The target is a SWIM-type domain-containing protein from Thermogladius.

Target sequence: MSTAGYCSARDSIRKVLEVSKTVGVVDEQALRRFVKVNVQGADLNTWVYMGPSGDYVIVPGVFCSCSDFTIRVVGRREKCYCKHLVEQVLSEKRGLYRVVDLGSFDEYVKILNEVFTQNLTSTLRKKLYTR

Starting binder: MSEEQKEAYEYLAEFLKYLAKFLKTKDKKKAKEYKKKLIELYIKIRSKPDPLKKLEVAAYGLGVSLEEIDEKYGKGSLFEDWYEFEKYFQ

The two are predicted to dock like this:
């Protein structure tokens, strides 16, 4: 099977930005599911989508841990982004996301582990689960 | 979480830290240093047992330059058998 080729990080970022400018109707509720995750005040360019089907780690424009990205972008090389990457850009532009500042790098490691092994980060959800 | 599992996710966390620096820097000398560190961390992640294949996919799909990885390990080295790889995510 021939592929269109791999996308570099910079190519993927550019394509996601282009698509985000032409997207029509967007579910605003989905845009509220994004969380920007900082560690001890440092911006690690890491976001989490906390969705009804699972929680996904996102690097803006580059990576999503969801099945669509894993299978169709990484495995089959059919495209350079999933819908969550486009939604992340829109969420950021519209200010619909939340920010969490983790107290330690160990906490960040724990969240990554939970997302990749369980598709759900109870650690992050607990921090956001306030009144 | 086992000690081996914790170490693997520590490498992934460090990978994400340097990826953020790499994507933001406009200094070509620093970009080369960050790429070198990203490749080093990718190799450490890849050395883990098969149950950690999602970490290899994460490192690959996190946008470390495909050219950098392919130059060192050959194109398609992570995905020589895509069907075999896909089962780890279903």
């Amino acid at each position: 099977m021939s592929t269109a080729g791999y996308c570099s990080a910079r190519d993927s970022i550019r394509k996601v930005l282009e698509v985000s400018k032409t997207v029509g109707v967007v579910d605003e509720q989905a845009l509220r599911r994004f969380v920007k995750v900082n560690v001890q005040g440092a911006d690690l360019n890491t976001w989490v989508y906390m969705g009804p089907s699972g929680d996904y780690v996102i690097v803006p424009g580059v990576f999503c841990s969801c099945s669509d990205f894993t299978i169709r972008v990484v495995g089959r090389r059919e495209k350079c982004y999933c819908k969550h990457l486009v939604e992340q850009v829109l969420s950021e532009k519209r200010g619909l996301y939340r920010v969490v500042d983790l107290g330690s790098f160990d906490e960040y490691v724990k969240i990554l582990n939970e997302v990749f092994t369980q598709n759900l980060t109870s650690t992050l959800r607990k921090k956001l689960y306030t009144r | 979480m086992s000690e081996e599992q914790k170490e693997a996710y520590e490498y992934l966390a460090e990978f994400l830290k340097y990826l953020a620096k790499f994507l933001k820097t406009k200094d070509k000398k620093k970009a080369k240093e960050y790429k070198k560190k990203l490749i080093e961390l990718y190799i450490k992640i890849r050395s883990k047992p098969d149950p950690l294949k999602k970490l290899e996919v994460a490192a690959y799909g996190l946008g470390v330059s495909l050219e950098e990885i392919d130059e060192k390990y050959g194109k398609g080295s992570l995905f020589e058998d895509w069907y075999e790889f896909e089962k780890y995510f279903q």

All structures and binding outcomes here are predictions from modeled complexes, not measurements.

## Round 1: Y9F and S65R

What do Y9F and S65R do to the binder? Its Tyr9 lies against target Leu112, Asn113, Phe116 and Thr117, while its Ser65 has no consistent partner.

Prediction: The pair scores above the starting design and becomes the template, the design that receives further replacements. Phe9 keeps the same neighbors. Arg65 reaches target Ala9, Val62 and Phe69, hydrogen bonding to Ser12 and the backbone of Val62 and Cys80. Arginine's reach is the likelier benefit, though the replacements are not separated here.

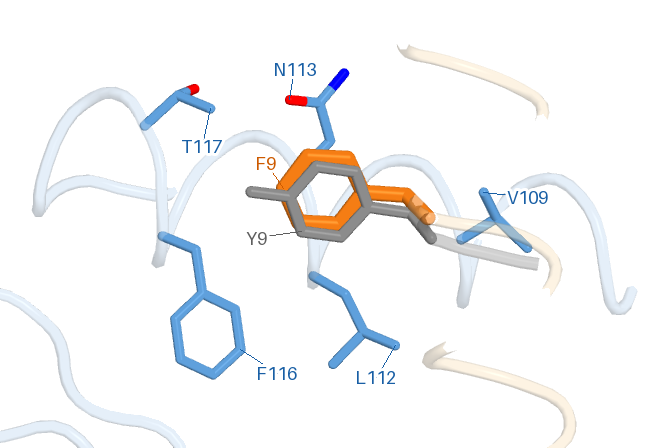
Y9F beside target Leu112, Asn113, Phe116 and Thr117, with the old side chain gray, the new one orange and target residues blue. In every panel, a dashed line is a polar contact in that particular model; a bond that most other predictions lack is treated as absent in the text.

## Round 2: L62D and F79Y

Binder Leu62 rests on target Phe63, and binder Phe79 on target Arg77. How do L62D and F79Y fare?

Prediction: Computed binding drops sharply, and no reliable complex emerges. Aspartate probably pays a high price for shedding water beside an aromatic ring, although F79Y may contribute. The template stays.

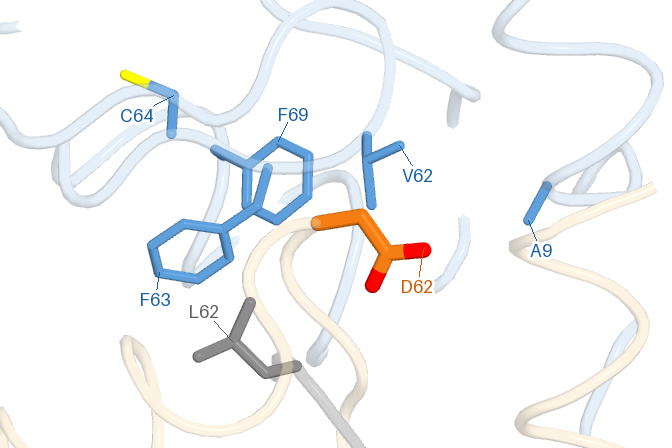
L62D overlaid on the template's pose, near target Val62, Phe63 and Phe69.

## Round 3: R65N

Binder Arg65 hydrogen bonds to target Ser12 and the backbone of Val62 and Cys80. What happens with R65N?

Prediction: The variant ranks worse and is dropped. Asn65 makes no lasting contact, and binder Tyr60 loses target Val74. Asparagine can donate hydrogen bonds, but appears too short to reach these partners.

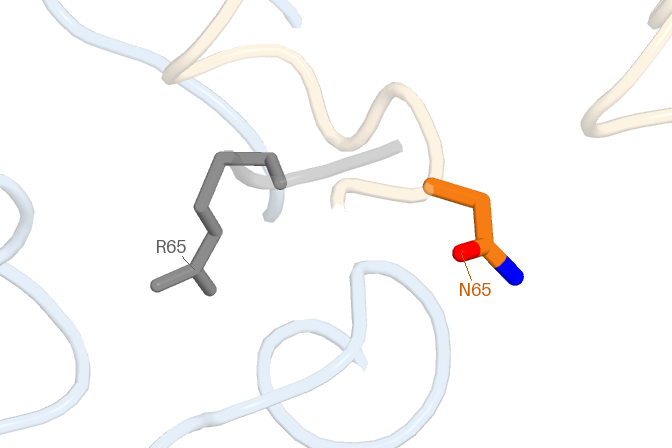
R65N, with the old binder overlaid on the new pose and no target residue close enough to draw.

## Round 4: L12K and G61R

What about L12K with G61R? Binder Leu12 sits against target Leu112 and Phe116, and binder Gly61 only grazes target Phe63 and Val74.

Prediction: The pair scores far below the template, with no dependable pose, and is discarded. Both replacements bring long, charged side chains to hydrophobic surface, so either could be responsible.

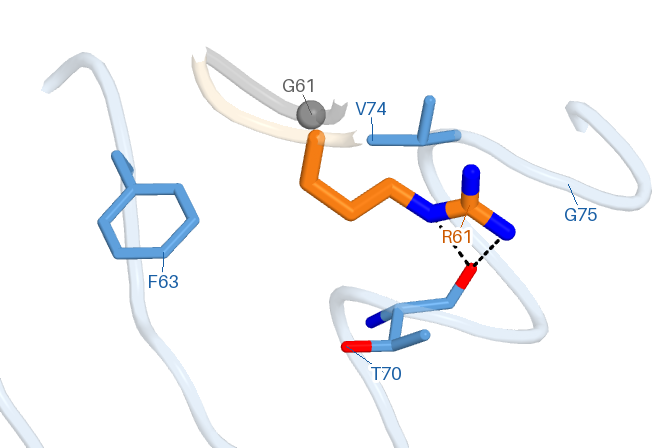
G61R near target Phe63, Thr70, Val74 and Gly75.

## Round 5: K6M

Binder Lys6 just brushes target Val109. Does K6M make a difference?

Prediction: Computed binding holds about level, and the template is unchanged. Met6 only skims target Val109 and Asn113, probably too far out to bury much of its nonpolar side chain.

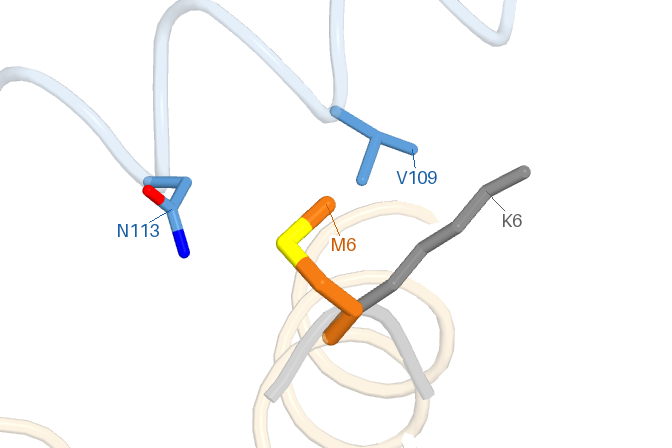
K6M beside target Val109 and Asn113.

## Round 6: A13I, Y60Q, V64E and R65I

How does the binder respond to A13I, Y60Q, V64E and R65I? Its Ala13 nestles against target Phe105, Tyr108 and Val109, and its Tyr60 against target Val74. Binder Val64 grazes target Tyr6 and Arg77, while binder Arg65 bonds to target Ser12 and nearby backbone.

Prediction: The set is predicted to impair binding severely, leaving no trustworthy pose, and is rejected. Isoleucine cannot supply arginine's side-chain hydrogen bonds and may crowd position 13, but the individual effects are unknown.

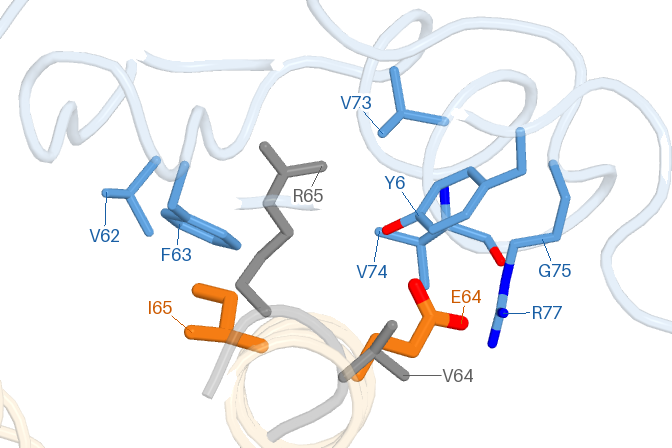
R65I and V64E overlaid on the template's pose, near target Tyr6, Val62, Phe63 and Arg77.

## Round 7: W82P

Binder Trp82, in a loop, leans on target Gly75. What does W82P do?

Prediction: It ranks about even with the template and is not adopted. Pro82 meets target Gly75 and Arg76, while binder Phe85 gains target Thr70. The large tryptophan ring seems dispensable.

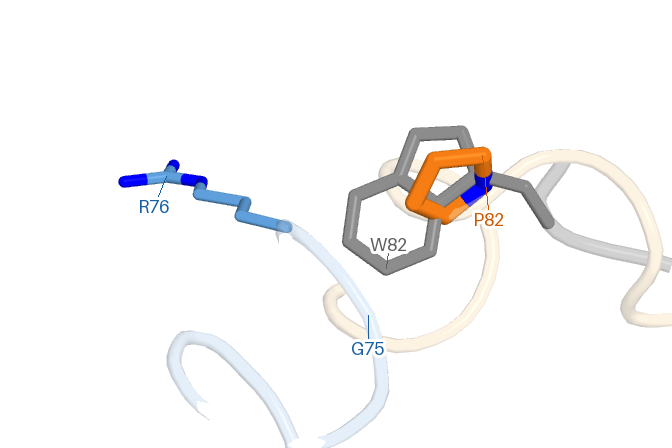
W82P near target Gly75 and Arg76, with the old binder overlaid on the new pose.

## Round 8: E10K, L41A, R65E and W82E

What comes of combining E10K, L41A, R65E and W82E? Binder Glu10 touches target Val109, close to the similarly charged Asp106, and binder Leu41 has no regular partner. Binder Arg65 bonds to target Ser12 and nearby backbone, and binder Trp82 meets target Gly75.

Prediction: The variant ranks much worse, so the template stands. Lys10 makes only glancing contact, and Ala41 and Glu82 hold none. Glu65 bonds to the backbone of target Ala9 but loses arginine's hydrogen bonds. That makes it a leading suspect, since a carboxylate cannot donate to backbone carbonyls.

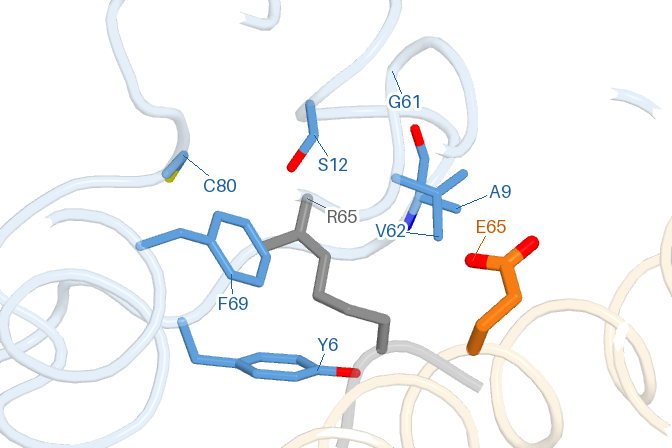
R65E among target Ala9, Ser12, Val62, Phe69 and Cys80.

## Round 9: Q5R, K6L, F9W and L16E

Binder Gln5 hydrogen bonds to target Asn113, and binder Lys6 grazes target Val109. Binder Phe9 covers the target's Leu112 and Phe116 patch, and binder Leu16 contacts target Tyr108 and Leu112. What follows from Q5R, K6L, F9W and L16E?

Prediction: Computed binding falls steeply, the pose becomes uncertain, and nothing carries forward. Burying glutamate at position 16 is a plausible cause, as is crowding by tryptophan.

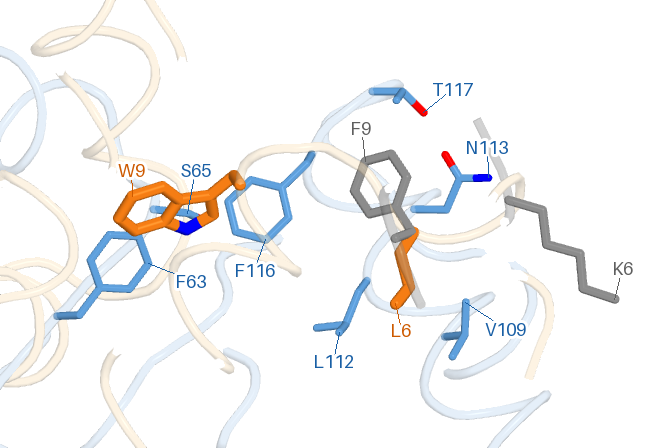
F9W and K6L overlaid on the template's pose, near target Val109, Leu112, Asn113 and Phe116.

## Round 10: L16I

Binder Leu16 lies against target Tyr108 and Leu112. Does its isomer, through L16I, behave differently?

Prediction: L16I is predicted to improve binding and enters the template. Ile16 keeps both neighbors and adds target Val59. Further along the helix, binder Leu23 engages target Arg10, and binder Lys24 forms a salt bridge with target Asp43. Branching nearer the backbone may seat this helix more snugly.

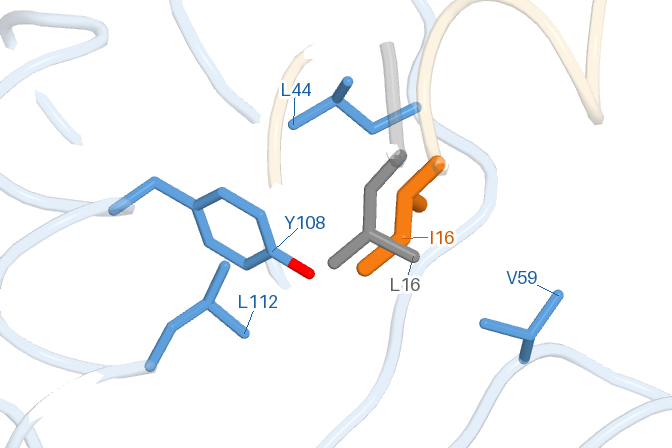
L16I among target Leu44, Val59, Tyr108 and Leu112.

## Round 11: E86Q

Binder Glu86 touches target Ile71 and forms a salt bridge with target Arg76. What is the effect of E86Q?

Prediction: It scores below the template and is set aside. Gln86 has no stable contact, and the binder shifts, its Ile16 leaving target Val59. Glutamine has nearly the same shape, so the negative charge is probably what holds this spot.

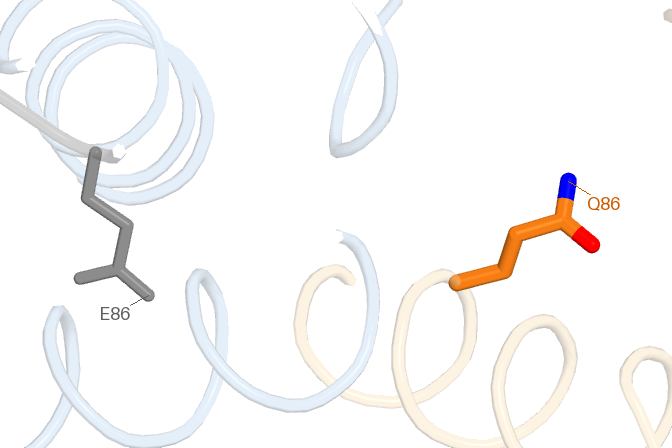
E86Q, with the old binder overlaid on the new pose and no target residue within drawing range.

## Round 12: F9L, K17R, K54A and L62Y

How do F9L, K17R, K54A and L62Y play out? Binder Phe9 and Lys54 both touch target Phe116, binder Lys17 rests on target Leu44, and binder Leu62 on target Phe63.

Prediction: The set scores far lower, yields no credible complex and is abandoned. Smaller side chains may leave target Phe116 poorly covered, or tyrosine may be too bulky beside target Phe63.

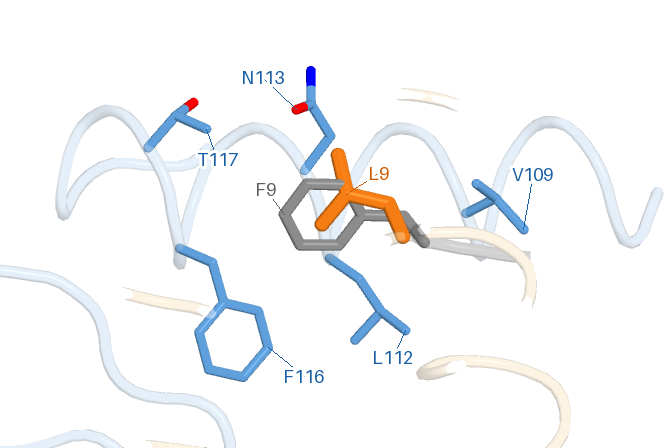
F9L near target Leu112, Asn113, Phe116 and Thr117.

## Round 13: E10K

Binder Glu10 sits on target Val109, near the negative Asp106. What does E10K do alone?

Prediction: Computed binding is essentially unchanged, and the template remains. Lys10 still touches target Val109. The repulsion it removes was probably weak, and E10K looks an unlikely cause of the drop in round 8.

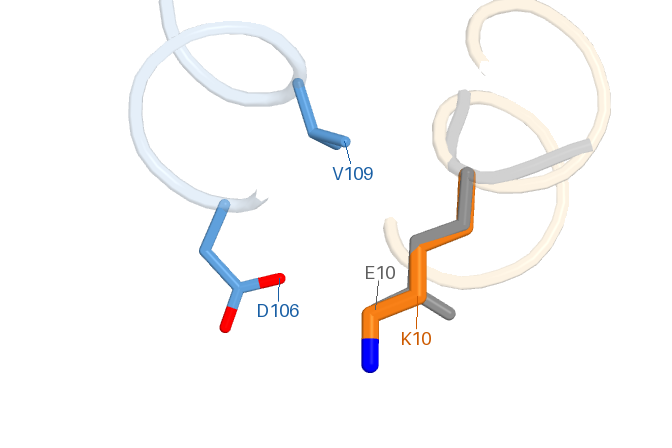
E10K beside target Asp106 and Val109.

## Round 14: E10K, A20Q, W82K and F89Q

What if E10K comes with A20Q, W82K and F89Q? Binder Glu10 contacts target Val109, and binder Ala20 target Leu44. Binder Trp82 meets target Gly75, and binder Phe89 target Ser67 and Thr70.

Prediction: Computed binding goes up, and all four join the template. Gln20 hydrogen bonds to the backbone of target Asn45 and reaches Val59. Lys10 keeps target Val109, Lys82 only brushes Gly75, and Gln89 lies against Thr70 and Ile71. Glutamine's new bond is an appealing explanation, but only E10K has been tried alone, with little effect.

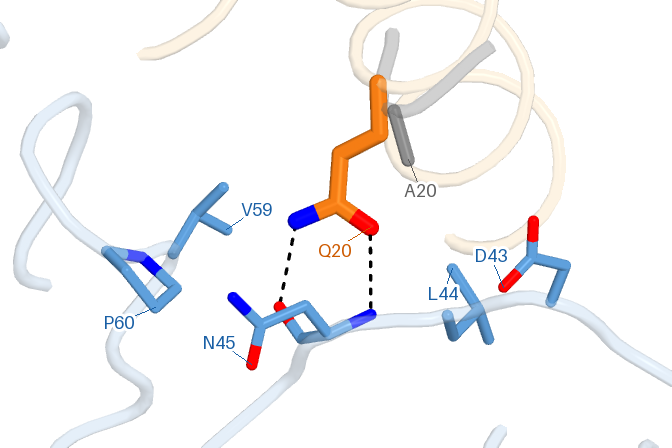
A20Q near target Leu44, Asn45 and Val59.

## Round 15: A13P, I16L, K54R and R65T

Binder Ala13 faces target Phe105 and Tyr108, binder Ile16 meets target Val59 and Leu112, and binder Lys54 grazes target Phe116. Binder Arg65 now also bonds to the target's Tyr6 to Ala9 loop region. Where do A13P, I16L, K54R and R65T lead?

Prediction: The variant ranks far worse, lacks a convincing pose and is not kept. Proline tends to break helices, threonine lacks arginine's reach, and leucine undoes round 10, so several causes may add up.

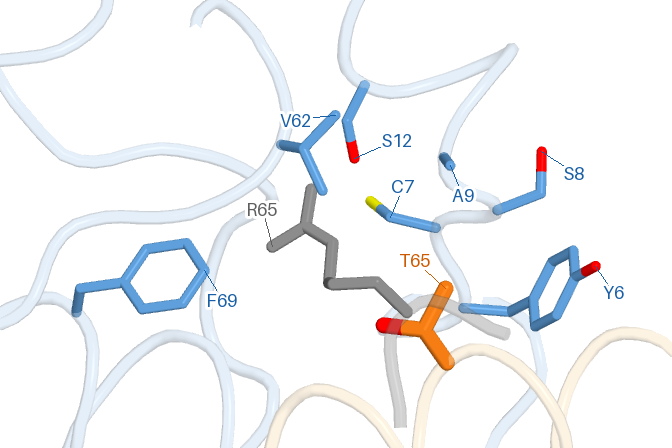
R65T near target Tyr6, Ala9, Ser12, Val62 and Phe69.

## Round 16: I69L

Binder Ile69 has no persistent contact with the target. What does I69L change?

Prediction: Computed binding goes down heavily, and the template keeps isoleucine. Leu69 reaches target Ala9 and Arg10, but the binder moves, and its Ile16 and Gln20 both lose target Val59. Ile69 may help set the arrangement of the binder's helices, and the new contacts apparently cannot make up for the shift.

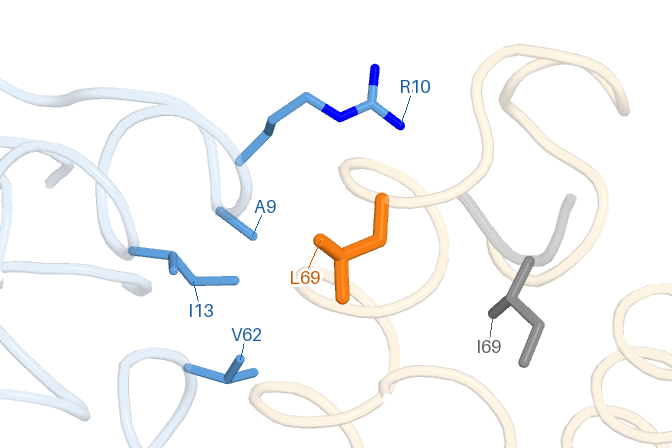
I69L near target Ala9, Arg10, Ile13 and Val62, with the old binder overlaid on the new pose.

## Round 17: G61A

Binder Gly61 lightly touches target Phe63, Phe69 and Val74. How does G61A compare?

Prediction: The two score about the same, and glycine stays. Ala61 settles against target Phe63 and Val74, so there seems to be room for a methyl group but little to gain from it.

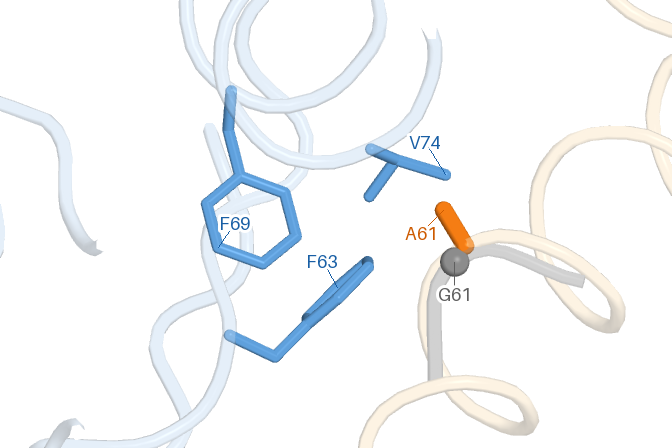
G61A beside target Phe63, Phe69 and Val74.

## Round 18: I39E

Binder Ile39, on the second helix, has no steady partner on the target. What is the result of I39E?

Prediction: It is predicted to impair binding and is left out. Glu39 also stays clear of the target, yet binder Glu67 loses a hydrogen bond to target Tyr6, and binder Asp70 its salt bridge to target Arg77. Direct contacts don't explain this, though the binder's fold may be subtly altered.

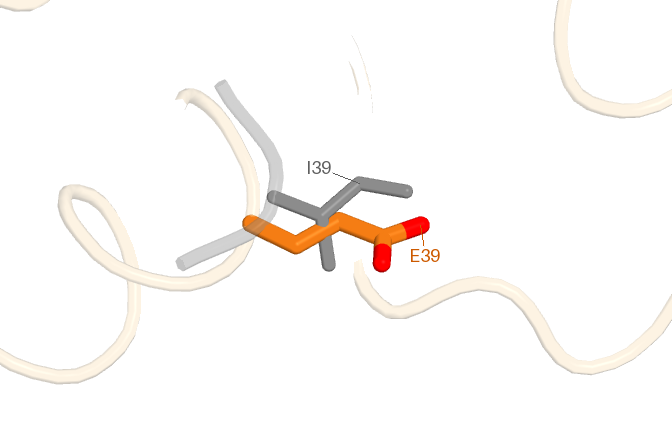
I39E, with no target residue near enough to show.

## Round 19: F9Y and R65S

Binder Phe9 covers target Leu112, Asn113, Phe116 and Thr117, while binder Arg65 bonds to target Ser12 and the surrounding backbone. What happens when F9Y and R65S restore the starting residues?

Prediction: The pair ranks below the template and is not retained. Tyr9 makes the same contacts, but Ser65 keeps only a touch on target Ala9 and a backbone hydrogen bond to target Tyr6. Together with round 3, this points to arginine as the more important residue.

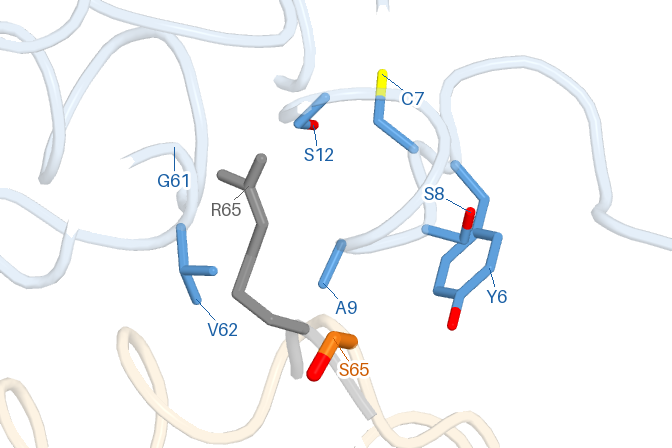
R65S near target Tyr6, Ala9, Ser12 and Val62.

## The final design and what the target favors

The best design comes from round 14 and carries Y9F, E10K, L16I, A20Q, S65R, W82K and F89Q. It scores far above the start, with a confidently predicted interface.

Final binder: MSEEQKEAFKYLAEFIKYLQKFLKTKDKKKAKEYKKKLIELYIKIRSKPDPLKKLEVAAYGLGVRLEEIDEKYGKGSLFEDKYEFEKYQQ

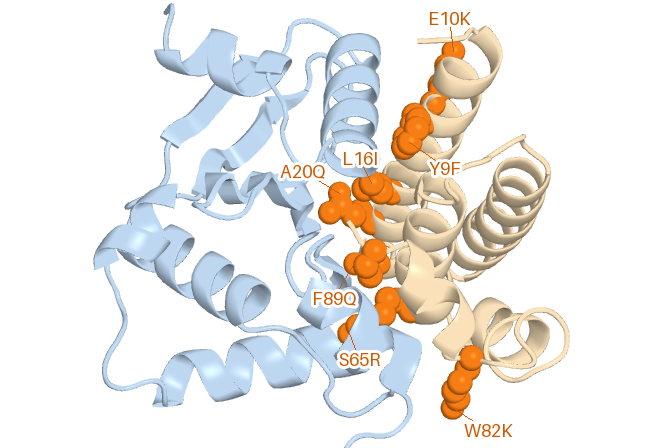
The final complex, with the target pale blue, the binder pale orange and side chains that differ from the start as orange spheres.

The predictions favor arginine at binder position 65, long enough to lie along target Ala9, Val62 and Phe69 while hydrogen bonding to Ser12 and the backbone. They also favor a negative charge at binder position 86, opposite target Arg76.

On the binder's first helix, they favor isoleucine at 16, against target Val59 and Leu112. The best design also has an aromatic ring at 9 and leucine at 12 over target Phe116, a small residue at 13 against target Phe105 and Tyr108, and glutamine at 20 bonding to target Asn45. Binder Leu62 covers target Phe63. These latter positions were only changed in combinations, so their individual roles are less certain.

Binder positions 6, 10 and 82 appear tolerant, and 61 accepts glycine or alanine. The predictions argue against shortening Arg65 or neutralizing Glu86 and, more tentatively, against charges facing the hydrophobic patches or proline within the first helix. They also favor keeping binder Ile39 and Ile69, which seem to matter without directly holding the target.